The starting design is a helical minibinder of 84 residues that rests mainly by its third helix against a putative chitinase of glycosyl hydrolase family 18, from Streptomycetaceae. All structures and effects on binding described here come from computational prediction, not from laboratory measurement.

Target sequence: MTSGYGIGLYAQGLFDTDDNATNRAALAALSGSGFTDLILFTLHVHPSGDLYLGDHVIARDGKIVYLWKDTQNPSFPELVKGLRAGGFRNVLFSIGFGGPPTPEDWQHIQDLLDRGQARVLAANFKAVADWTGVDGYDFDCEEDVRTSTIADMATLLAPFGASGVITLCPYDKMDWWLDCLAEIHQRHGNQLVRGLNLQVYGGAIPGDWLTALSAAKARTGVRDPAGFLSTGYLVAPPAALCPEFAEDGRLGLRSGFLWQYGSFDRTPKEYAAAVRDGLSGGPCA

Starting binder sequence: MDRELRRLRREVEEWIDRNLGEDPEEAFRWLARELYRRMPDLLYMRRIIQFSAWYLMRRAGYEEAIRFLRISRRFLRERGIDIL

This is the structural model for those sequences.
């Protein structure tokens, strides 16, 4: 990475429409903005193992059955490729959410794994990654499941996506998430997870996570704790965001993110600049 | 985050849990006013308001979280504060 900074953005429901003008406008607005990481939010897991985007199926039986597969122009894969051409080095799909109306995605994953249905999950997640061209997956597990469920999914999904990227999206339960990382490291002799998208708006304290990761380097296999964390805030005026990221930059953190694109009332470029300038110790406007 | 912010977060969670189903406009304006009254600086005030929106998102969904943020933004802008 030539810049050394990660400038991330969650986008709820991005490209999930056959309104082609809307999709093209979003791509144009994001291209050249200075964001480097895009997380498409989010895939839902049905008890059957079917994958949903919004309220419609995207993958079933290892096949793409997406409602707008043949009516989008540009197609979903072309939109993802367009993001990369526009400066995004990672485009991920997030998995799950802990709130209404679908608070059980990770429970469904755990149940499927317990029933010996890992291959159903693998087929569907492979199909999504192959078709969309995403670089990998972000695990937004906000439910009470076993650490082995996270480790199983990391193992299962690591071969998928253009870059095999796995990220986690914690806000609490620091020791539990460290145990997940440790279990993955123990299974594989290396860490499959590329980073943590830390929801500061959900109560996480960046310095505490940095300290804990630094103390757990050996058992987790995380070599660079400060480079492993990306700190996230809800969208706010760029002038208000920049000081938050400046505080994080003083801790040595090099990545940050915003929740989420649909809340922007300024240009994406202004938001990306606030993240980058804060983290790098630049002036905050 | 320090102990004061952790305590306030628990109070916010409890308040939200008790007041879901009330008139959202009135309830959310009261919450914004109470948080504004108690916070010693703008950074802490934004953090607790963002936490409240996050908790609402989990308990009541994205629409309610956005409604709270919009009401809070309006409340603060009436007082010359632009942090949301």

At one end of helix 3, binder L43, R46 and R47 face an acidic target helix bearing E244 and E247. In the middle, binder Q50 hydrogen-bonds to the backbone of target L234, while binder F51 and W54 cover the target surface around Y201 and G202. Farther along, binder R58 reaches target E142 and Y171. From helix 1, binder R9 hydrogen-bonds to the backbone of target G203.

The first mutation, L5Y, replaces a helix 1 leucine that has no lasting contact with the target. Its predicted outcome for binding is an improvement. Y5 lies against target I205, and binder R6 gains contact with I205 and a salt bridge to target D208. Binder L43 also reaches target P243, while contacts with target W259 and Q260 are lost. The larger ring probably helps seat helix 1, and L5Y is carried forward.

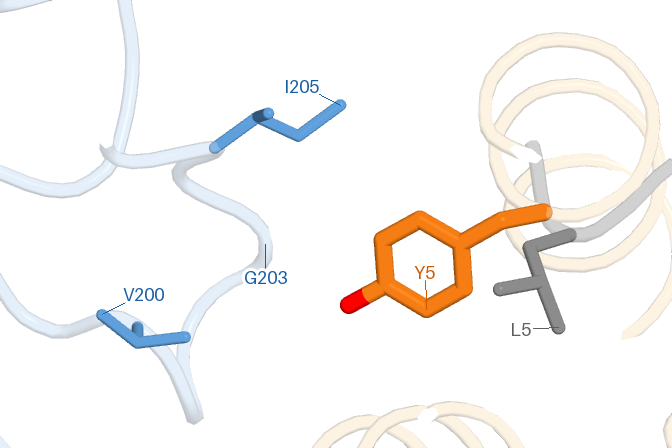
L5Y beside target V200, G203 and I205, with the old side chain gray, the new one orange and target residues blue. The close-ups each come from a single predicted structure, whose polar contacts are dashed; the text goes by what most predictions agree on, which may be fewer bonds.

The next mutant combines Q50F and F51S, changing the glutamine bonded to target L234 and the ring covering target G202 and G203. With both in place, predicted engagement is far worse than for the best design so far. No reliable bound arrangement emerges, so new contacts cannot be read, and this mutant alone cannot divide the blame. Both mutations are dropped.

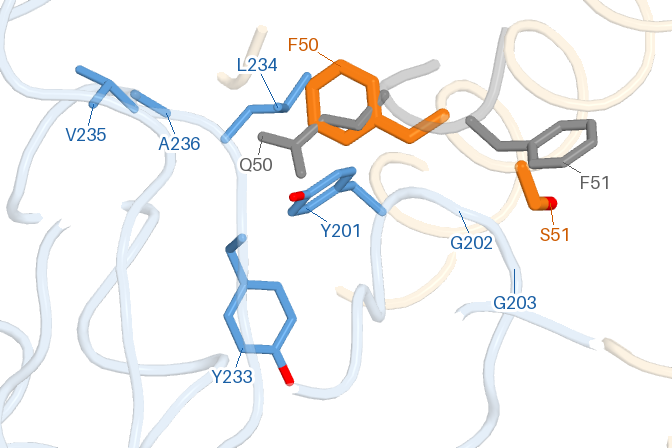
Q50F and F51S with target Y201 to G203 and Y233 to A236.

R58S shortens the arginine that forms a salt bridge with target E142 and a hydrogen bond with target Y171. In the prediction, this form performs worse than the best design so far. Serine makes no stable contact, apparently being too short to reach either partner, and binder L43 loses target P243. R58 stays.

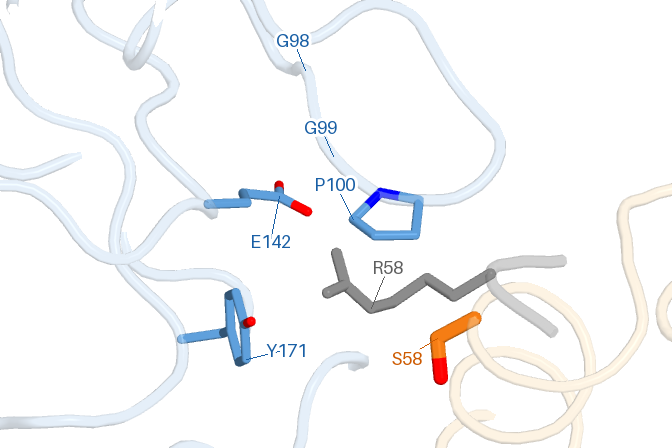
R58S with target E142, Y171 and G98 to P100.

Q50F is now made alone, replacing the amide that bonds to the backbone of target L234. Next to the best design so far, the variant is predicted to bind far worse. Again the binder cannot be placed with confidence, so this mutation suffices for a large loss without F51S. Phenylalanine cannot make the hydrogen bond and may also crowd the site. Q50 is retained.

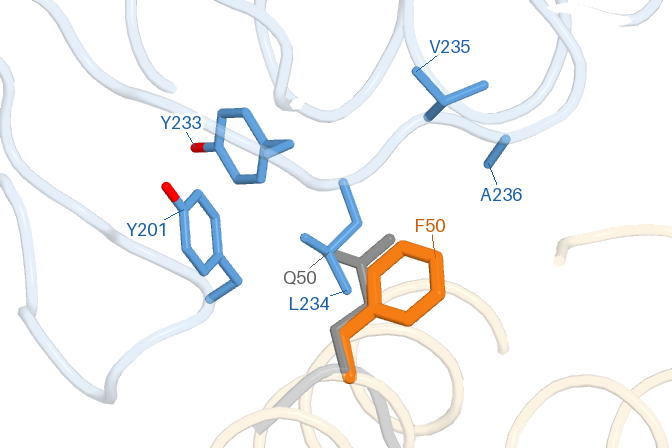
Q50F with target Y201, Y233 and L234.

D82Y changes a loop residue near the binder's C terminus that only grazes target P237 and A240. The computed outcome is a large loss of binding, and D82 stays. The mutant has no dependable docked position, and the aspartate's faint contacts do not explain why.

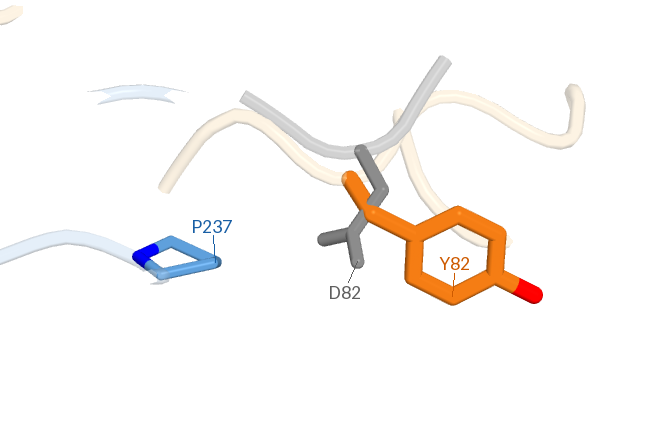
D82Y near target P237.

D2E lengthens a helix 1 aspartate that touches target I205 and sits near the like charge of target D208. With D2E in place, the target is predicted to be engaged better than by the best design so far. E2 has the same neighbours, while binder Y5 loses its contact with I205. The extra methylene may give the carboxylate more freedom to ease repulsion, though the contacts show no clear cause. D2E joins L5Y.

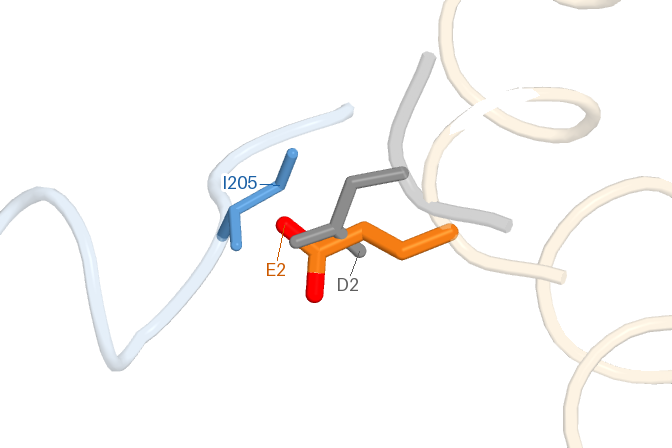
D2E beside target I205.

W54F puts a smaller ring in helix 3, where tryptophan lies against target Y171, Y201 and G202. Against the target, this form is predicted to outperform the best design so far. F54 keeps all three contacts. Binder Q50 now also rests on target Y201, binder R58 on Y171 and binder Y5 once more on I205, although binder M57 leaves target F97. The compact ring plausibly lets its neighbours settle closer, and W54F is kept.

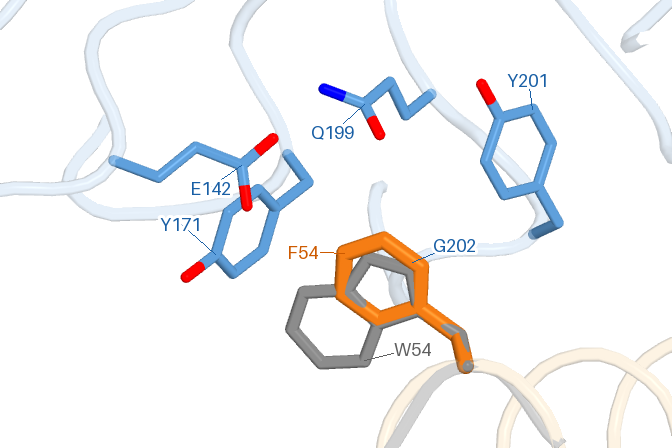
W54F among target Y171, Q199, Y201 and G202.

R46Y replaces an arginine that hydrogen-bonds to the backbone of target A240 and forms a salt bridge with target E244. Compared with the best design so far, the variant is expected to bind worse. Y46 touches target A236 and E244 and bonds to the L234 backbone, while binder R47 gains a salt bridge to target D248. These gains apparently fail to offset the lost arginine interactions or the cost of fitting a rigid ring. The mutation is discarded.

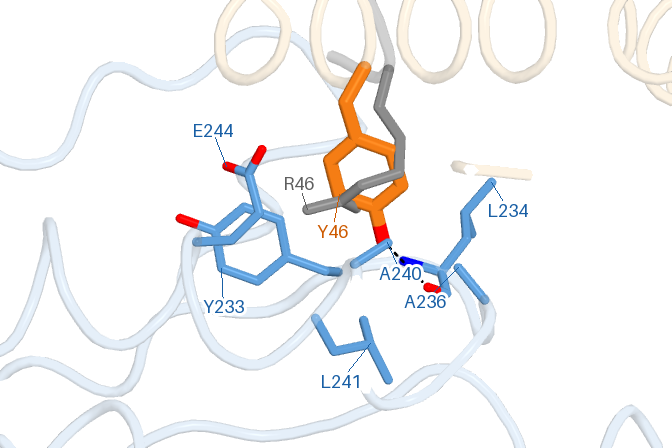
R46Y with target L234, A236, A240 and E244.

L84M alters the binder's last residue, which brushes target A236 and P237. The predicted outcome is essentially no change in binding. Methionine adds only a glancing contact with target V235, and binder E2 loses target I205. The terminus seems too loosely engaged for this exchange to matter, so L84 remains.

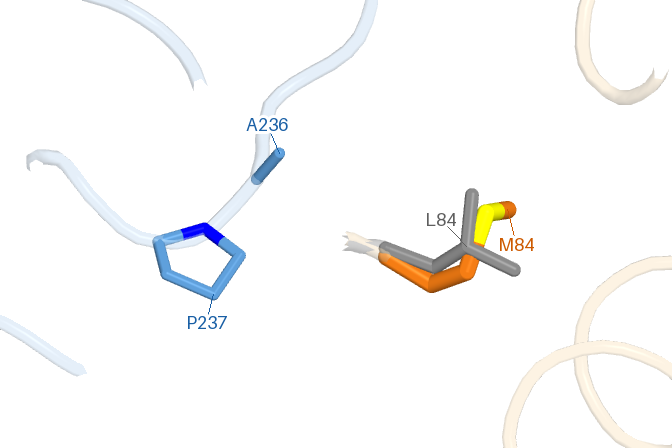
L84M near target A236 and P237.

Q50K and M57A come together, at a glutamine resting on target Y201 and L234 and a methionine that skims target G99 and P100. With the pair in place, modelled engagement is far worse than for the best design so far. No trustworthy complex results, and neither mutation is kept. Losing Q50 is the likely cause, given Q50F, but a contribution from M57A cannot be excluded.

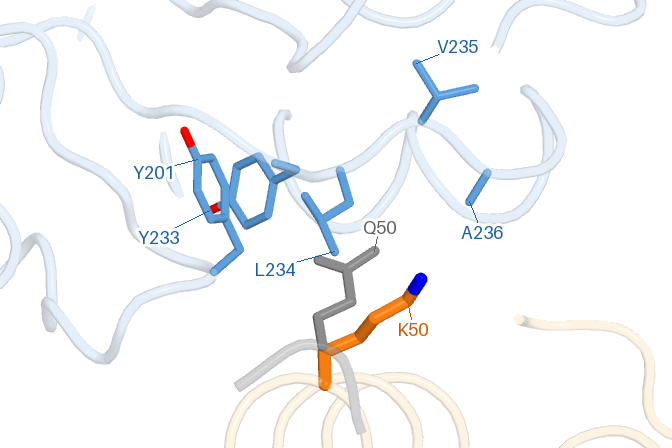
Q50K with target Y201, Y233 and L234.

R6Y exchanges the helix 1 arginine that lies on target I205 and pairs with target D208. This form is computed to perform far worse than the best design so far and is set aside. Y6 still touches I205 and hydrogen-bonds to D208, while binder E2 loses I205. The ring may fit awkwardly here, but these modest contact changes do not account for so large a loss.

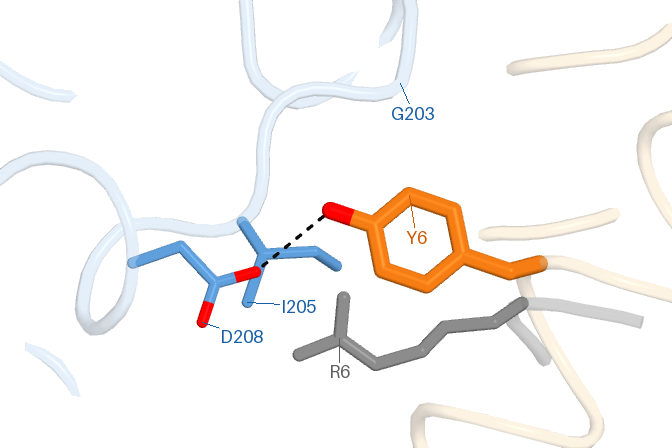
R6Y with target G203, I205 and D208.

R6K puts lysine in place of the same arginine, facing target I205 and D208. Next to the best design so far, the variant is predicted to bind about equally well. Lysine preserves both the packing and the salt bridge, as suits another long, flexible cation, and binder M57 regains target F97. R6 is left in place.

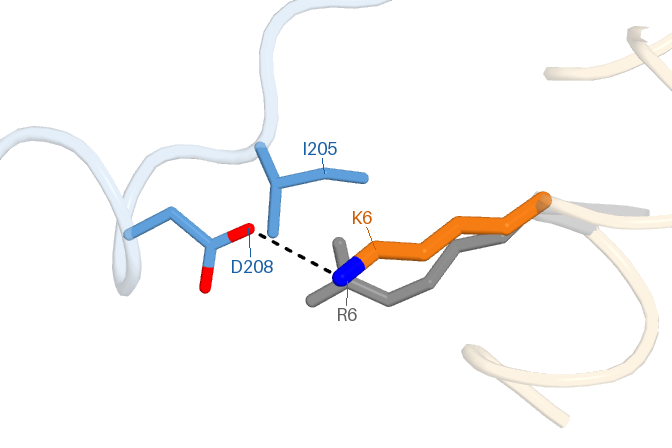
R6K with target I205 and D208.

L43I and R46L change a leucine lying against target E244 and E247 and the arginine bonded to target A240 and E244. Their predicted outcome for binding is an improvement, and both are carried forward. I43 adds target P243 to the leucine's contacts, L46 rests on target A236 and E244, and binder R47 gains a salt bridge to target D248. That bridge also appears with R46Y, so it is unlikely to be the whole explanation. Compact aliphatic side chains may fit this target helix better, but neither mutation can be credited separately.

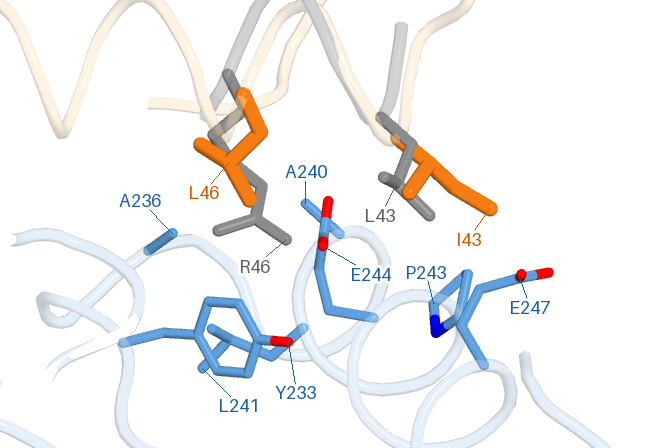
L43I and R46L with target A236, P243, E244 and E247.

R6S trims the arginine that contacts target I205 and D208 to a small, neutral residue. With R6S in place, predicted engagement is about as good as for the best design so far. Serine scarcely reaches I205 and makes no salt bridge, while binder R9 gains packing against target G203. The bridge thus appears dispensable, which suggests that R6Y suffers from its bulk or shape more than from the loss of charge. R6S is not adopted.

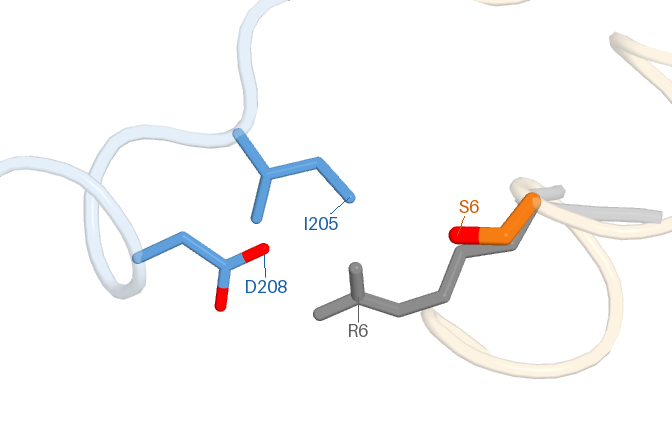
R6S with target I205 and D208.

The best design overall carries D2E, L5Y, L43I, R46L and W54F. Its interface is confidently modelled, and it is predicted to bind far better than the starting design.

Final binder sequence: MEREYRRLRREVEEWIDRNLGEDPEEAFRWLARELYRRMPDLIYMLRIIQFSAFYLMRRAGYEEAIRFLRISRRFLRERGIDIL

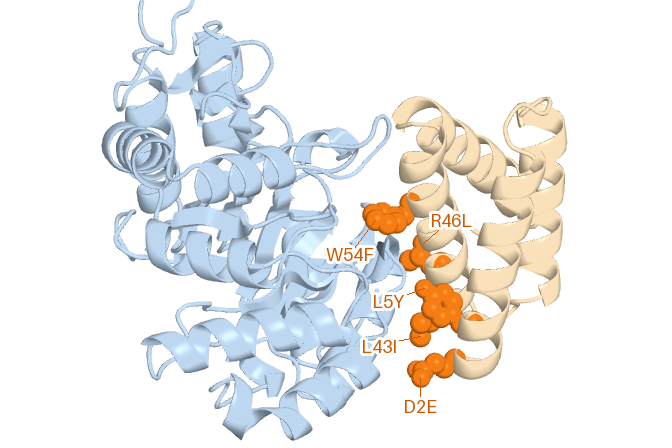
The final complex, with the target pale blue, the binder pale orange and side chains that differ from the start as orange spheres.

For this target, the predictions favor an interface carried by binder helix 3. They call for glutamine at 50 to bond to the backbone of target L234, phenylalanine over tryptophan at 54 against target Y171, Y201 and G202, and the reach of arginine at 58 toward Y171. Binder F51 covers target G202 and G203, and binder R47 pairs with target E244 and D248, although neither is tested alone. Beside that acidic helix, isoleucine at binder position 43 and leucine at 46 are favored as a pair.

On binder helix 1, the predictions favor glutamate at 2 and tyrosine at 5 around target I205, while position 6 accepts arginine, lysine or serine. They argue against replacing binder Q50, shortening R58 to serine, or putting tyrosine at 6, 46 or 82, even where the original residue seems hardly to touch the target.